Student: A tyrosine sits on a helix beside a strand at this site on the target, an AsnC family transcriptional regulator from Verrucomicrobiota. What does a 63-residue minibinder need in order to fit there?

The target sequence is: MEKLLKLITDGEALSTEQMGKILGLTRDELDAEFQKLIDANILLGWRAVLNPDVDDSMVHAAIELRINPERDGGFDKLAQRISKFDQVDSCFLMSGAYDLLLFVKAKSLRGVASFVYEKLATIGGVTSTATHFFLKTYKQQGFIIQKDSANGDRLMYSP

The starting binder is: SDKELLEKLAEKGVRPLVKPFNKNGSITQYIVYKIDEDGNISEVALKTSDEDEFFEFLEKVVQ

Co-folded model of the target and the binder:
Amino acid sequence: MEKLLKLITDGEALSTEQMGKILGLTRDELDAEFQKLIDANILLGWRAVLNPDVDDSMVHAAIELRINPERDGGFDKLAQRISKFDQVDSCFLMSGAYDLLLFVKAKSLRGVASFVYEKLATIGGVTSTATHFFLKTYKQQGFIIQKDSANGDRLMYSP
Amino acid sequence: SDKELLEKLAEKGVRPLVKPFNKNGSITQYIVYKIDEDGNISEVALKTSDEDEFFEFLEKVVQ
């Protein structure tokens, strides 16, 4: 289990066969180890990390929320409801001047604004919002996104 | 595209923000900050409740 976790978090795109060889496991044994991670709620899922240039249509934003705490553990119920929106990629309880930080995505700048206005601002308990658009992404999920400086040198006059 | 617009805004030190609304009446504020070389806010270039004015300003400022 610990060796499999390290292998799948190192960011290498390994096949099932390659992982089995590295770990000394048959295919069935490897599948059982993955199922243990899933059943223990350790492995939550798989998601590709793509260069943002592949999809020019998606806009990302960070949204700060202030909310009224409820007498009954206050933030969890509202945060769970907010987390169910497809536009919400991440939802965090924050220390500091605001309560929740959301990372959201939409097909346009207007799409982000509409989501805030129509869905977040209308929720009872949400007292204020502030939306900050991602302007440029340099690193995401441990992957550097910046264009290779070697490519830049080939396009520019080198000394 | 809107992503290309956001990248151009970054180059020009322009930061769009949608501000919190008032609980008694939902008043969404659209604010555009300009940022100096040190990362400090140097001015409030636009403050409006008109969404069309906000997006038109963003496109205009990158031209």

Tutor: All the structures and binding outcomes we discuss are computed predictions, not measurements.

Student: The starting design has no reliable docked position, so binder Lys3, in the first helix, and Val18, in the first strand, have no assignable contacts. K3R/V18N: keep or toss?

Tutor: Either; predicted binding is about the same. This mutant also fails to settle on the target, and the start remains the current lead.

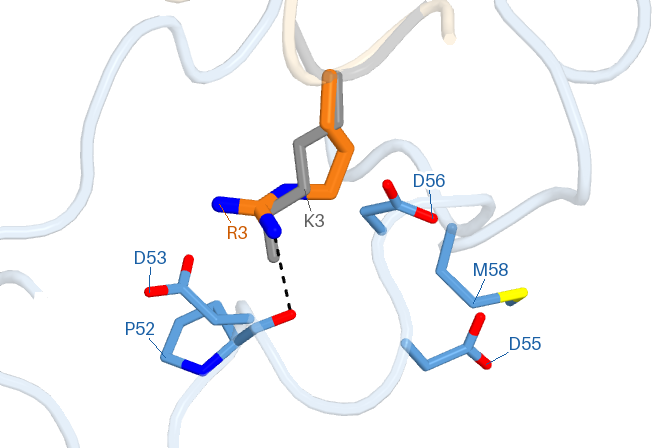
K3R near target Pro52, Asp53 and Asp56, with the old side chain gray, the new one orange and target residues blue. Dashes in these pictures mark polar contacts in a single prediction; the discussion ignores those that don't recur across predictions.

Student: A10W enlarges binder Ala10, in the first helix, also without known contacts. Claim: it binds better than the current lead. Agree or disagree?

Tutor: Disagree; it is predicted to bind worse. Neither design docks convincingly, so contacts cannot say why.

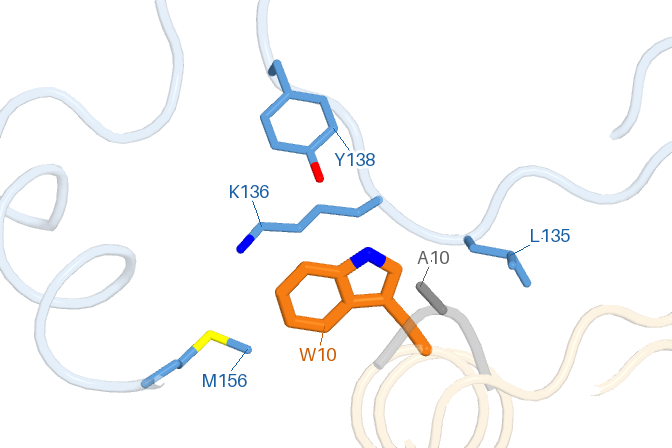
A10W near target Leu135, Lys136 and Tyr138.

Student: E7W/P16H replaces binder Glu7 in that helix and Pro16 in the first strand, neither with a defined partner. Is binding preserved?

Tutor: No, predicted binding is reduced. There is still no dependable interface to explain it.

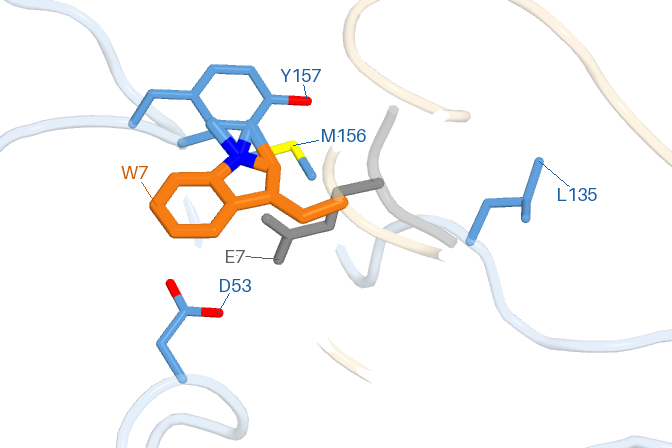
E7W near target Asp53, Leu135 and Met156.

Student: Binder Pro20, in the first strand, has no assignable contact either. Would you expect P20N to loosen the hold?

Tutor: No, the modelled hold tightens greatly, and this becomes the current lead. The binder now docks, its Asn20 resting against target Ala121 and forming a backbone hydrogen bond with target Thr129. Proline has no backbone NH and restricts a strand's shape, so removing it probably lets the binder and target strands pair.

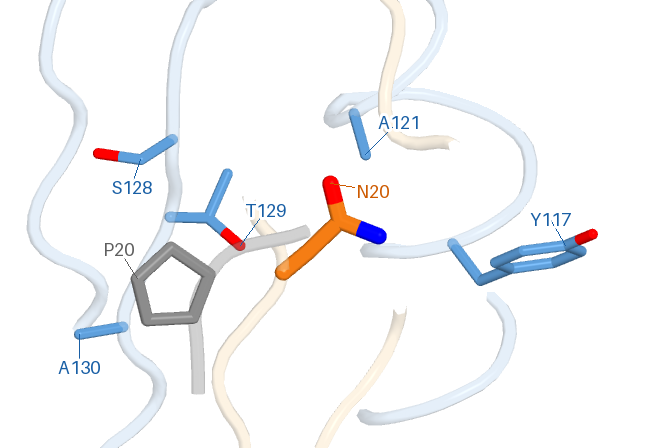
P20N near target Ala121 and Thr129.

Student: Further along, binder Phe21 grazes target Thr127 and Ser128, and binder Asn22 grazes that same threonine. F21E/N22K: keep or toss?

Tutor: Either; computed binding hardly moves, so the current lead stays. Binder Glu21 makes the same faint contacts, while Lys22 hydrogen-bonds to the target backbone at Ala121, Ile123, Val126 and Thr127. Binder Glu7 also gains a salt bridge to target Lys147. Extra contacts need not bring a net gain.

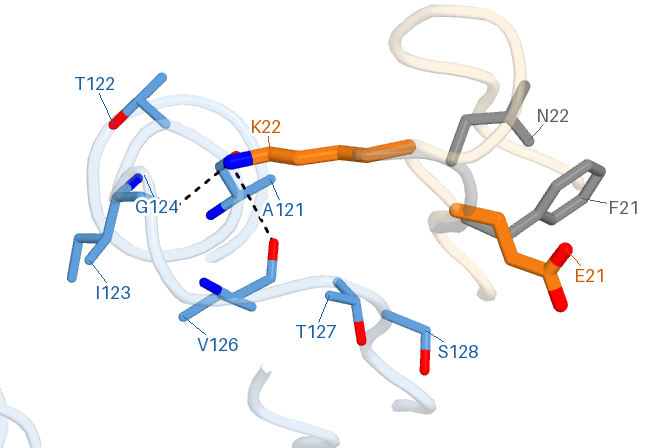
F21E/N22K near target Ala121, Val126, Thr127 and Ser128.

Student: Binder Ser26 and Ile35, in the second strand, make no lasting target contact. Claim: S26L/I35V beats the current lead. Agree?

Tutor: Agree, it is predicted to bind better, and both changes are carried forward. Binder Leu26 lies against target Tyr117 and Ala121, and binder Asn20 gains further hydrogen bonding to target Thr129. Binder Val35 stays off the interface. Leucine covering a nonpolar patch is the likely benefit, though the changes are not separated.

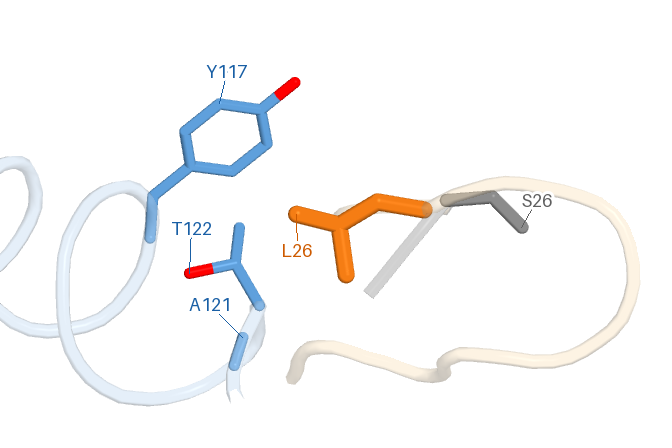
S26L near target Tyr117 and Ala121.

Student: Binder Arg15, in the first strand, leans on target Leu135. Is binding preserved in R15M?

Tutor: No, the prediction is weaker binding. Methionine meets the same leucine, so the contacts do not explain the loss.

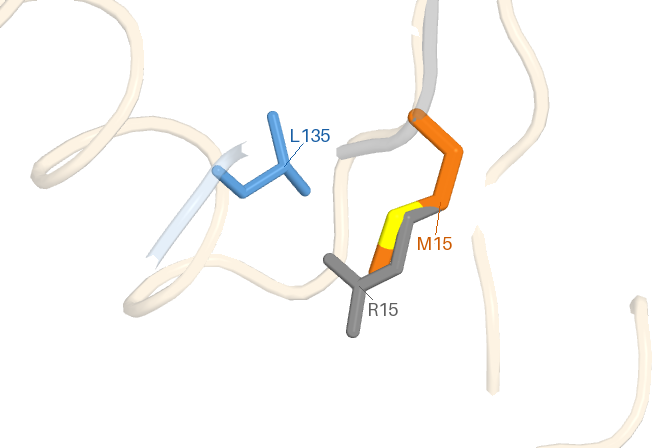
R15M near target Leu135.

Student: Binder Asn22 now hydrogen-bonds to the target backbone at Ala121 and Thr127. Would N22K alone loosen the hold?

Tutor: No, the expected hold is unchanged. Lysine keeps those bonds and reaches the backbone of target Ile123 and Val126. Perhaps the cost of pinning down a flexible, charged side chain cancels the gain. The current lead keeps asparagine.

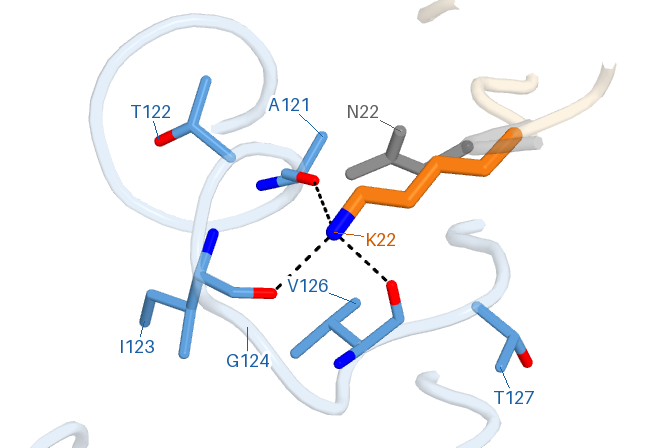
N22K near target Ala121, Ile123, Val126 and Thr127.

Student: Binder Glu7 sits near target Asp53, another negative charge, and binder Leu26 covers target Tyr117 and Ala121. E7R/L26A: keep or toss?

Tutor: Toss; predicted binding worsens. Binder Arg7 only brushes target Leu135, and binder Ala26 scarcely reaches target Tyr117. Losing the leucine's coverage plausibly outweighs both the relief of charge repulsion and binder Asn22's added contacts with target Val126 and Thr127.

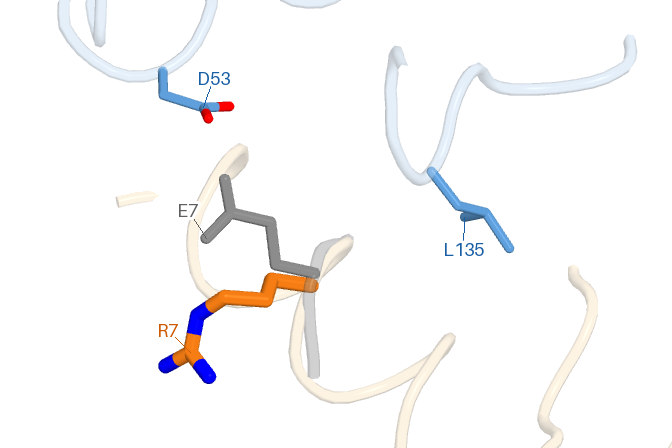
E7R near target Asp53 and Leu135.

Student: Binder Phe21 rests on target Ser128, and binder Leu58, in the second helix, just reaches target Leu109. Claim: F21L/L58D is a better binder. Agree?

Tutor: Disagree; it is predicted to bind far worse, and no longer docks reliably. Putting a charge in place of leucine may disrupt the binder's own hydrophobic packing, but either change could be responsible.

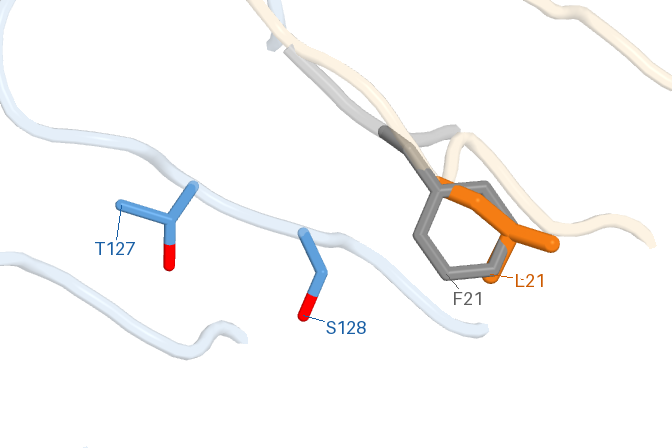
F21L near target Thr127 and Ser128.

Student: Binder Thr28, in the second strand, skims target Tyr117. Does T28S preserve binding?

Tutor: Yes, essentially, in the prediction. Serine makes the same light contact, suggesting that threonine's methyl group adds little. The current lead stands.

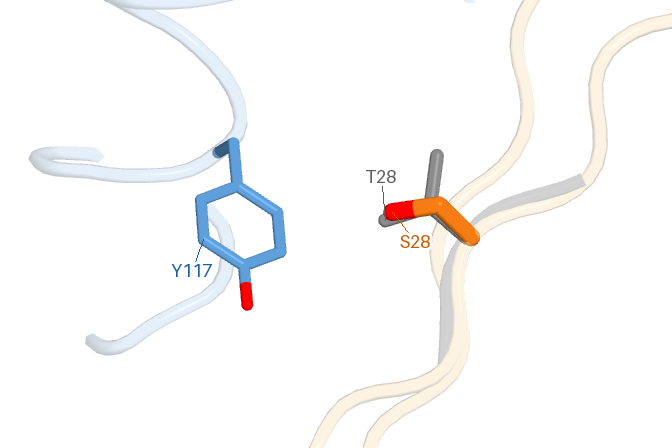
T28S near target Tyr117.

Student: Binder Glu4, early in the first helix, has no persistent target partner. Would you expect E4P to loosen the hold?

Tutor: No, the computed hold is about the same, and the change is not adopted. Proline makes no steady contact either, while binder Leu6 loses touch with target Phe133. A helix's first turn often tolerates proline, which may apply here.

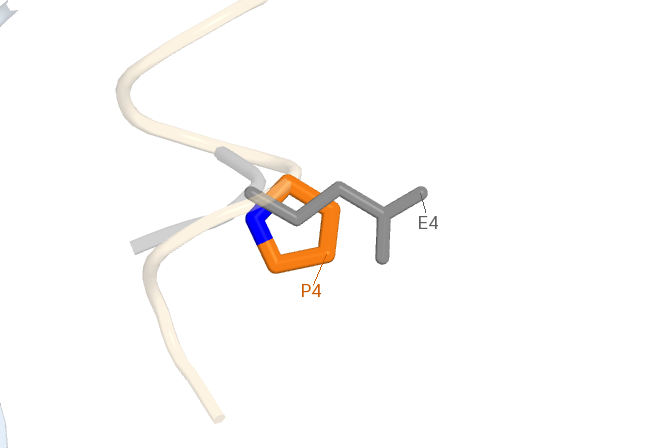
E4P on the binder, with no target residue close enough to draw.

Student: Binder Pro16 sits against target Phe133, and binder Leu26 against target Tyr117 and Ala121. P16F/L26Y: keep or toss?

Tutor: Toss; predicted binding falls sharply. Both rings keep the old partners, and binder Phe16 adds target Leu109. However, binder Leu6 loses target Val59 and Phe133, and binder Val18 also loses that phenylalanine. The added bulk seems to push neighbours out of place, though neither change can be blamed alone.

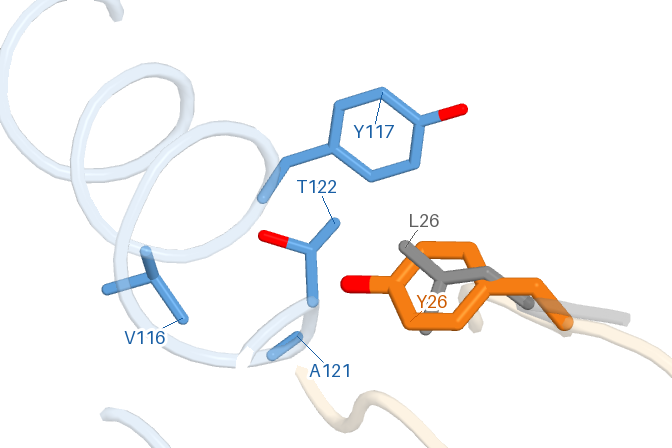
L26Y near target Val116, Tyr117 and Ala121.

Student: E7K/Q29E replaces binder Glu7, near target Asp53, and binder Gln29, a second-strand residue off the interface. Claim: this mutant binds better. Agree?

Tutor: Disagree; it is predicted to be about equal, so the current lead stays. Binder Lys7 grazes target Leu135, and binder Lys3 picks up target Met58. Removing the like-charge pairing brings no evident benefit. A positive residue seems tolerable here, which points toward L26A as the trouble in E7R/L26A.

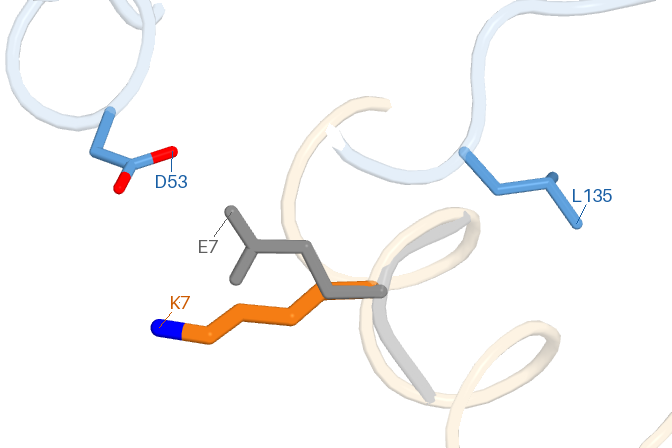
E7K near target Asp53 and Leu135.

Student: In the first strand, binder Leu17 lies against target His132, while binder Asn22 bonds to target Ala121 and Thr127. Is binding preserved in L17P/N22D?

Tutor: No, modelled binding is greatly reduced. Binder Pro17 only skims target Thr131 and His132, and binder Asp22 loses the hydrogen bonds. Binder Pro16, Asn20 and Phe21 lose contacts too. Proline probably disturbs strand pairing, and aspartate's side chain cannot donate a hydrogen bond to a backbone carbonyl, so both may contribute.

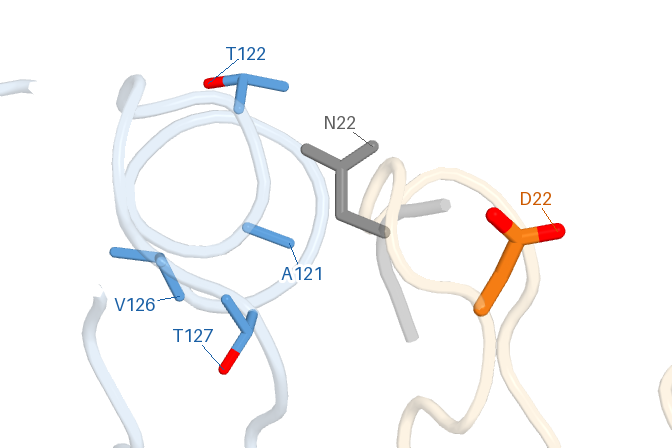
N22D near target Ala121, Val126 and Thr127.

Student: Binder Lys3 hydrogen-bonds to the backbone of target Pro52 and lies against that residue and target Asp56. Would K3L loosen the hold?

Tutor: No, the predicted hold is much the same. Leucine moves to target Val59, binder Leu6 loses target Phe133, and binder Glu7 is no longer near target Asp53. These shifts may balance out. The current lead keeps lysine.

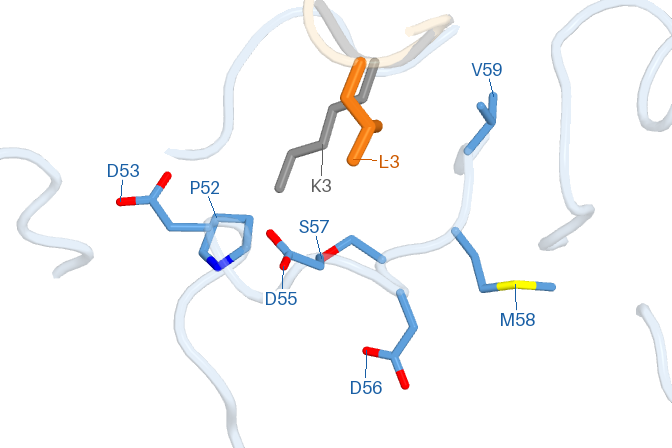
K3L near target Pro52, Asp56 and Val59.

Student: Binder Asn24 is in a loop with no regular target contact, and binder Thr28 lightly meets target Tyr117. N24D/T28S: keep or toss?

Tutor: Either; expected binding is unaffected, and neither change is carried forward. Binder Asp24 stays clear of the target and Ser28 still brushes the tyrosine, so both positions look peripheral.

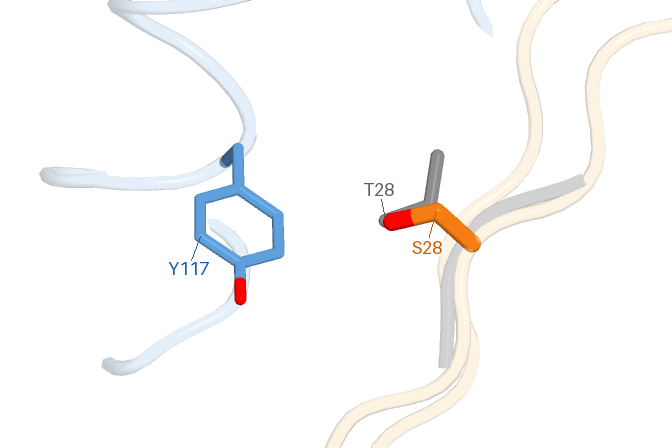
T28S beside target Tyr117.

Student: Binder Asn20 touches target Ala121 and bonds to target Thr129 through backbone and side chain. Binder Phe55, in the second helix, presses on target Leu109 and Arg110. Claim: N20E/F55D improves on the current lead. Agree?

Tutor: Disagree; predicted binding is far worse. Binder Glu20 keeps the backbone pairing but loses the other hydrogen bonding. Binder Asp55 trades its packing for a salt bridge with target Arg110. Charges probably suit these partly nonpolar surroundings poorly, though the blame cannot be divided.

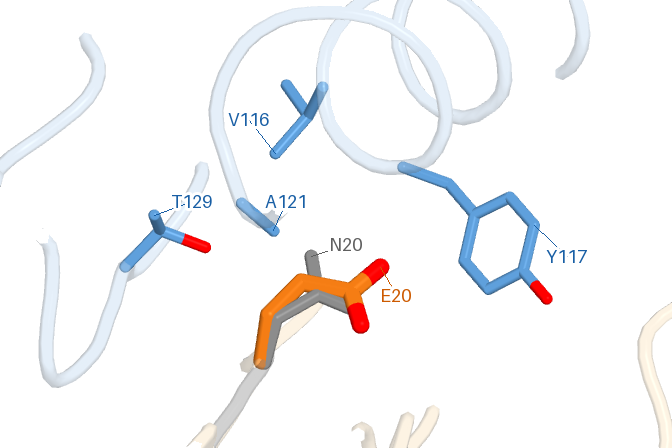
N20E near target Val116, Tyr117, Ala121 and Thr129.

Student: N20I replaces that same binder asparagine, with its contacts to target Ala121 and Thr129. Is binding preserved?

Tutor: Yes, it is predicted to be essentially preserved, and the current lead stays. Isoleucine keeps the backbone bond to target Thr129 and nestles against target Val116, Tyr117 and Ala121, although binder Asn22 loses its bond to that alanine. This suggests that P20N helps mainly by freeing the backbone, with nonpolar packing able to substitute for asparagine's side-chain bonding.

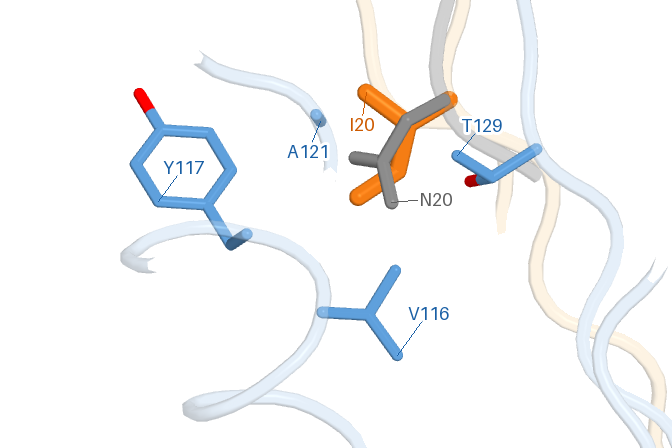
N20I near target Val116, Tyr117, Ala121 and Thr129.

Student: Which design comes out best overall?

Tutor: The one carrying P20N/S26L/I35V. It has a confidently modelled interface and is predicted to bind far better than the start.

Its sequence is: SDKELLEKLAEKGVRPLVKNFNKNGLITQYIVYKVDEDGNISEVALKTSDEDEFFEFLEKVVQ

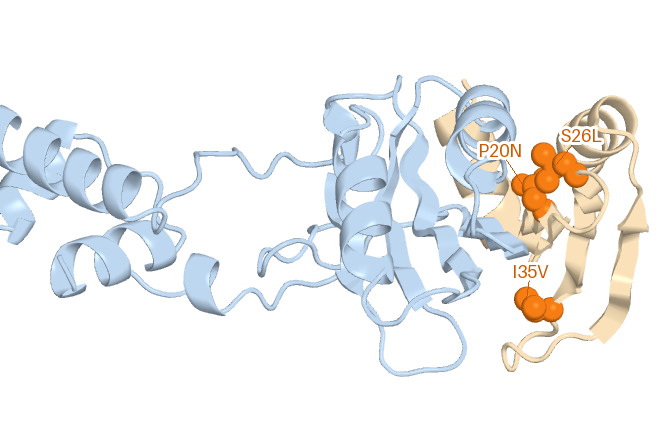
The whole final complex, with the target pale blue, the binder pale orange and the side chains changed by P20N/S26L/I35V as orange spheres.

Student: So what does this target want from a binder?

Tutor: Above all, the predictions favor strand pairing, with the backbone of binder Val18, Asn20 and Asn22 bonded to target Thr131, Thr129 and Thr127. Binder position 20 accepts asparagine or isoleucine, and position 22 a hydrogen-bond donor, asparagine or lysine.

Around that strand they favor well-fitted nonpolar side chains: binder Leu26 on target Tyr117 and Ala121, binder Leu6 and Pro16 on target Phe133, and binder Phe55 on target Leu109 and Arg110. Binder Glu51 and Asp52 form salt bridges with that arginine, though no mutant tests them. At binder position 15, arginine is preferred to methionine.

The predictions argue against proline in the pairing stretch, from binder position 17 to 22. With less certainty, because those changes come in pairs, they also disfavor acidic residues at binder positions 20, 22, 55 and 58, aromatic bulk at 16 and 26, and a side chain at 26 too small to cover the target's tyrosine.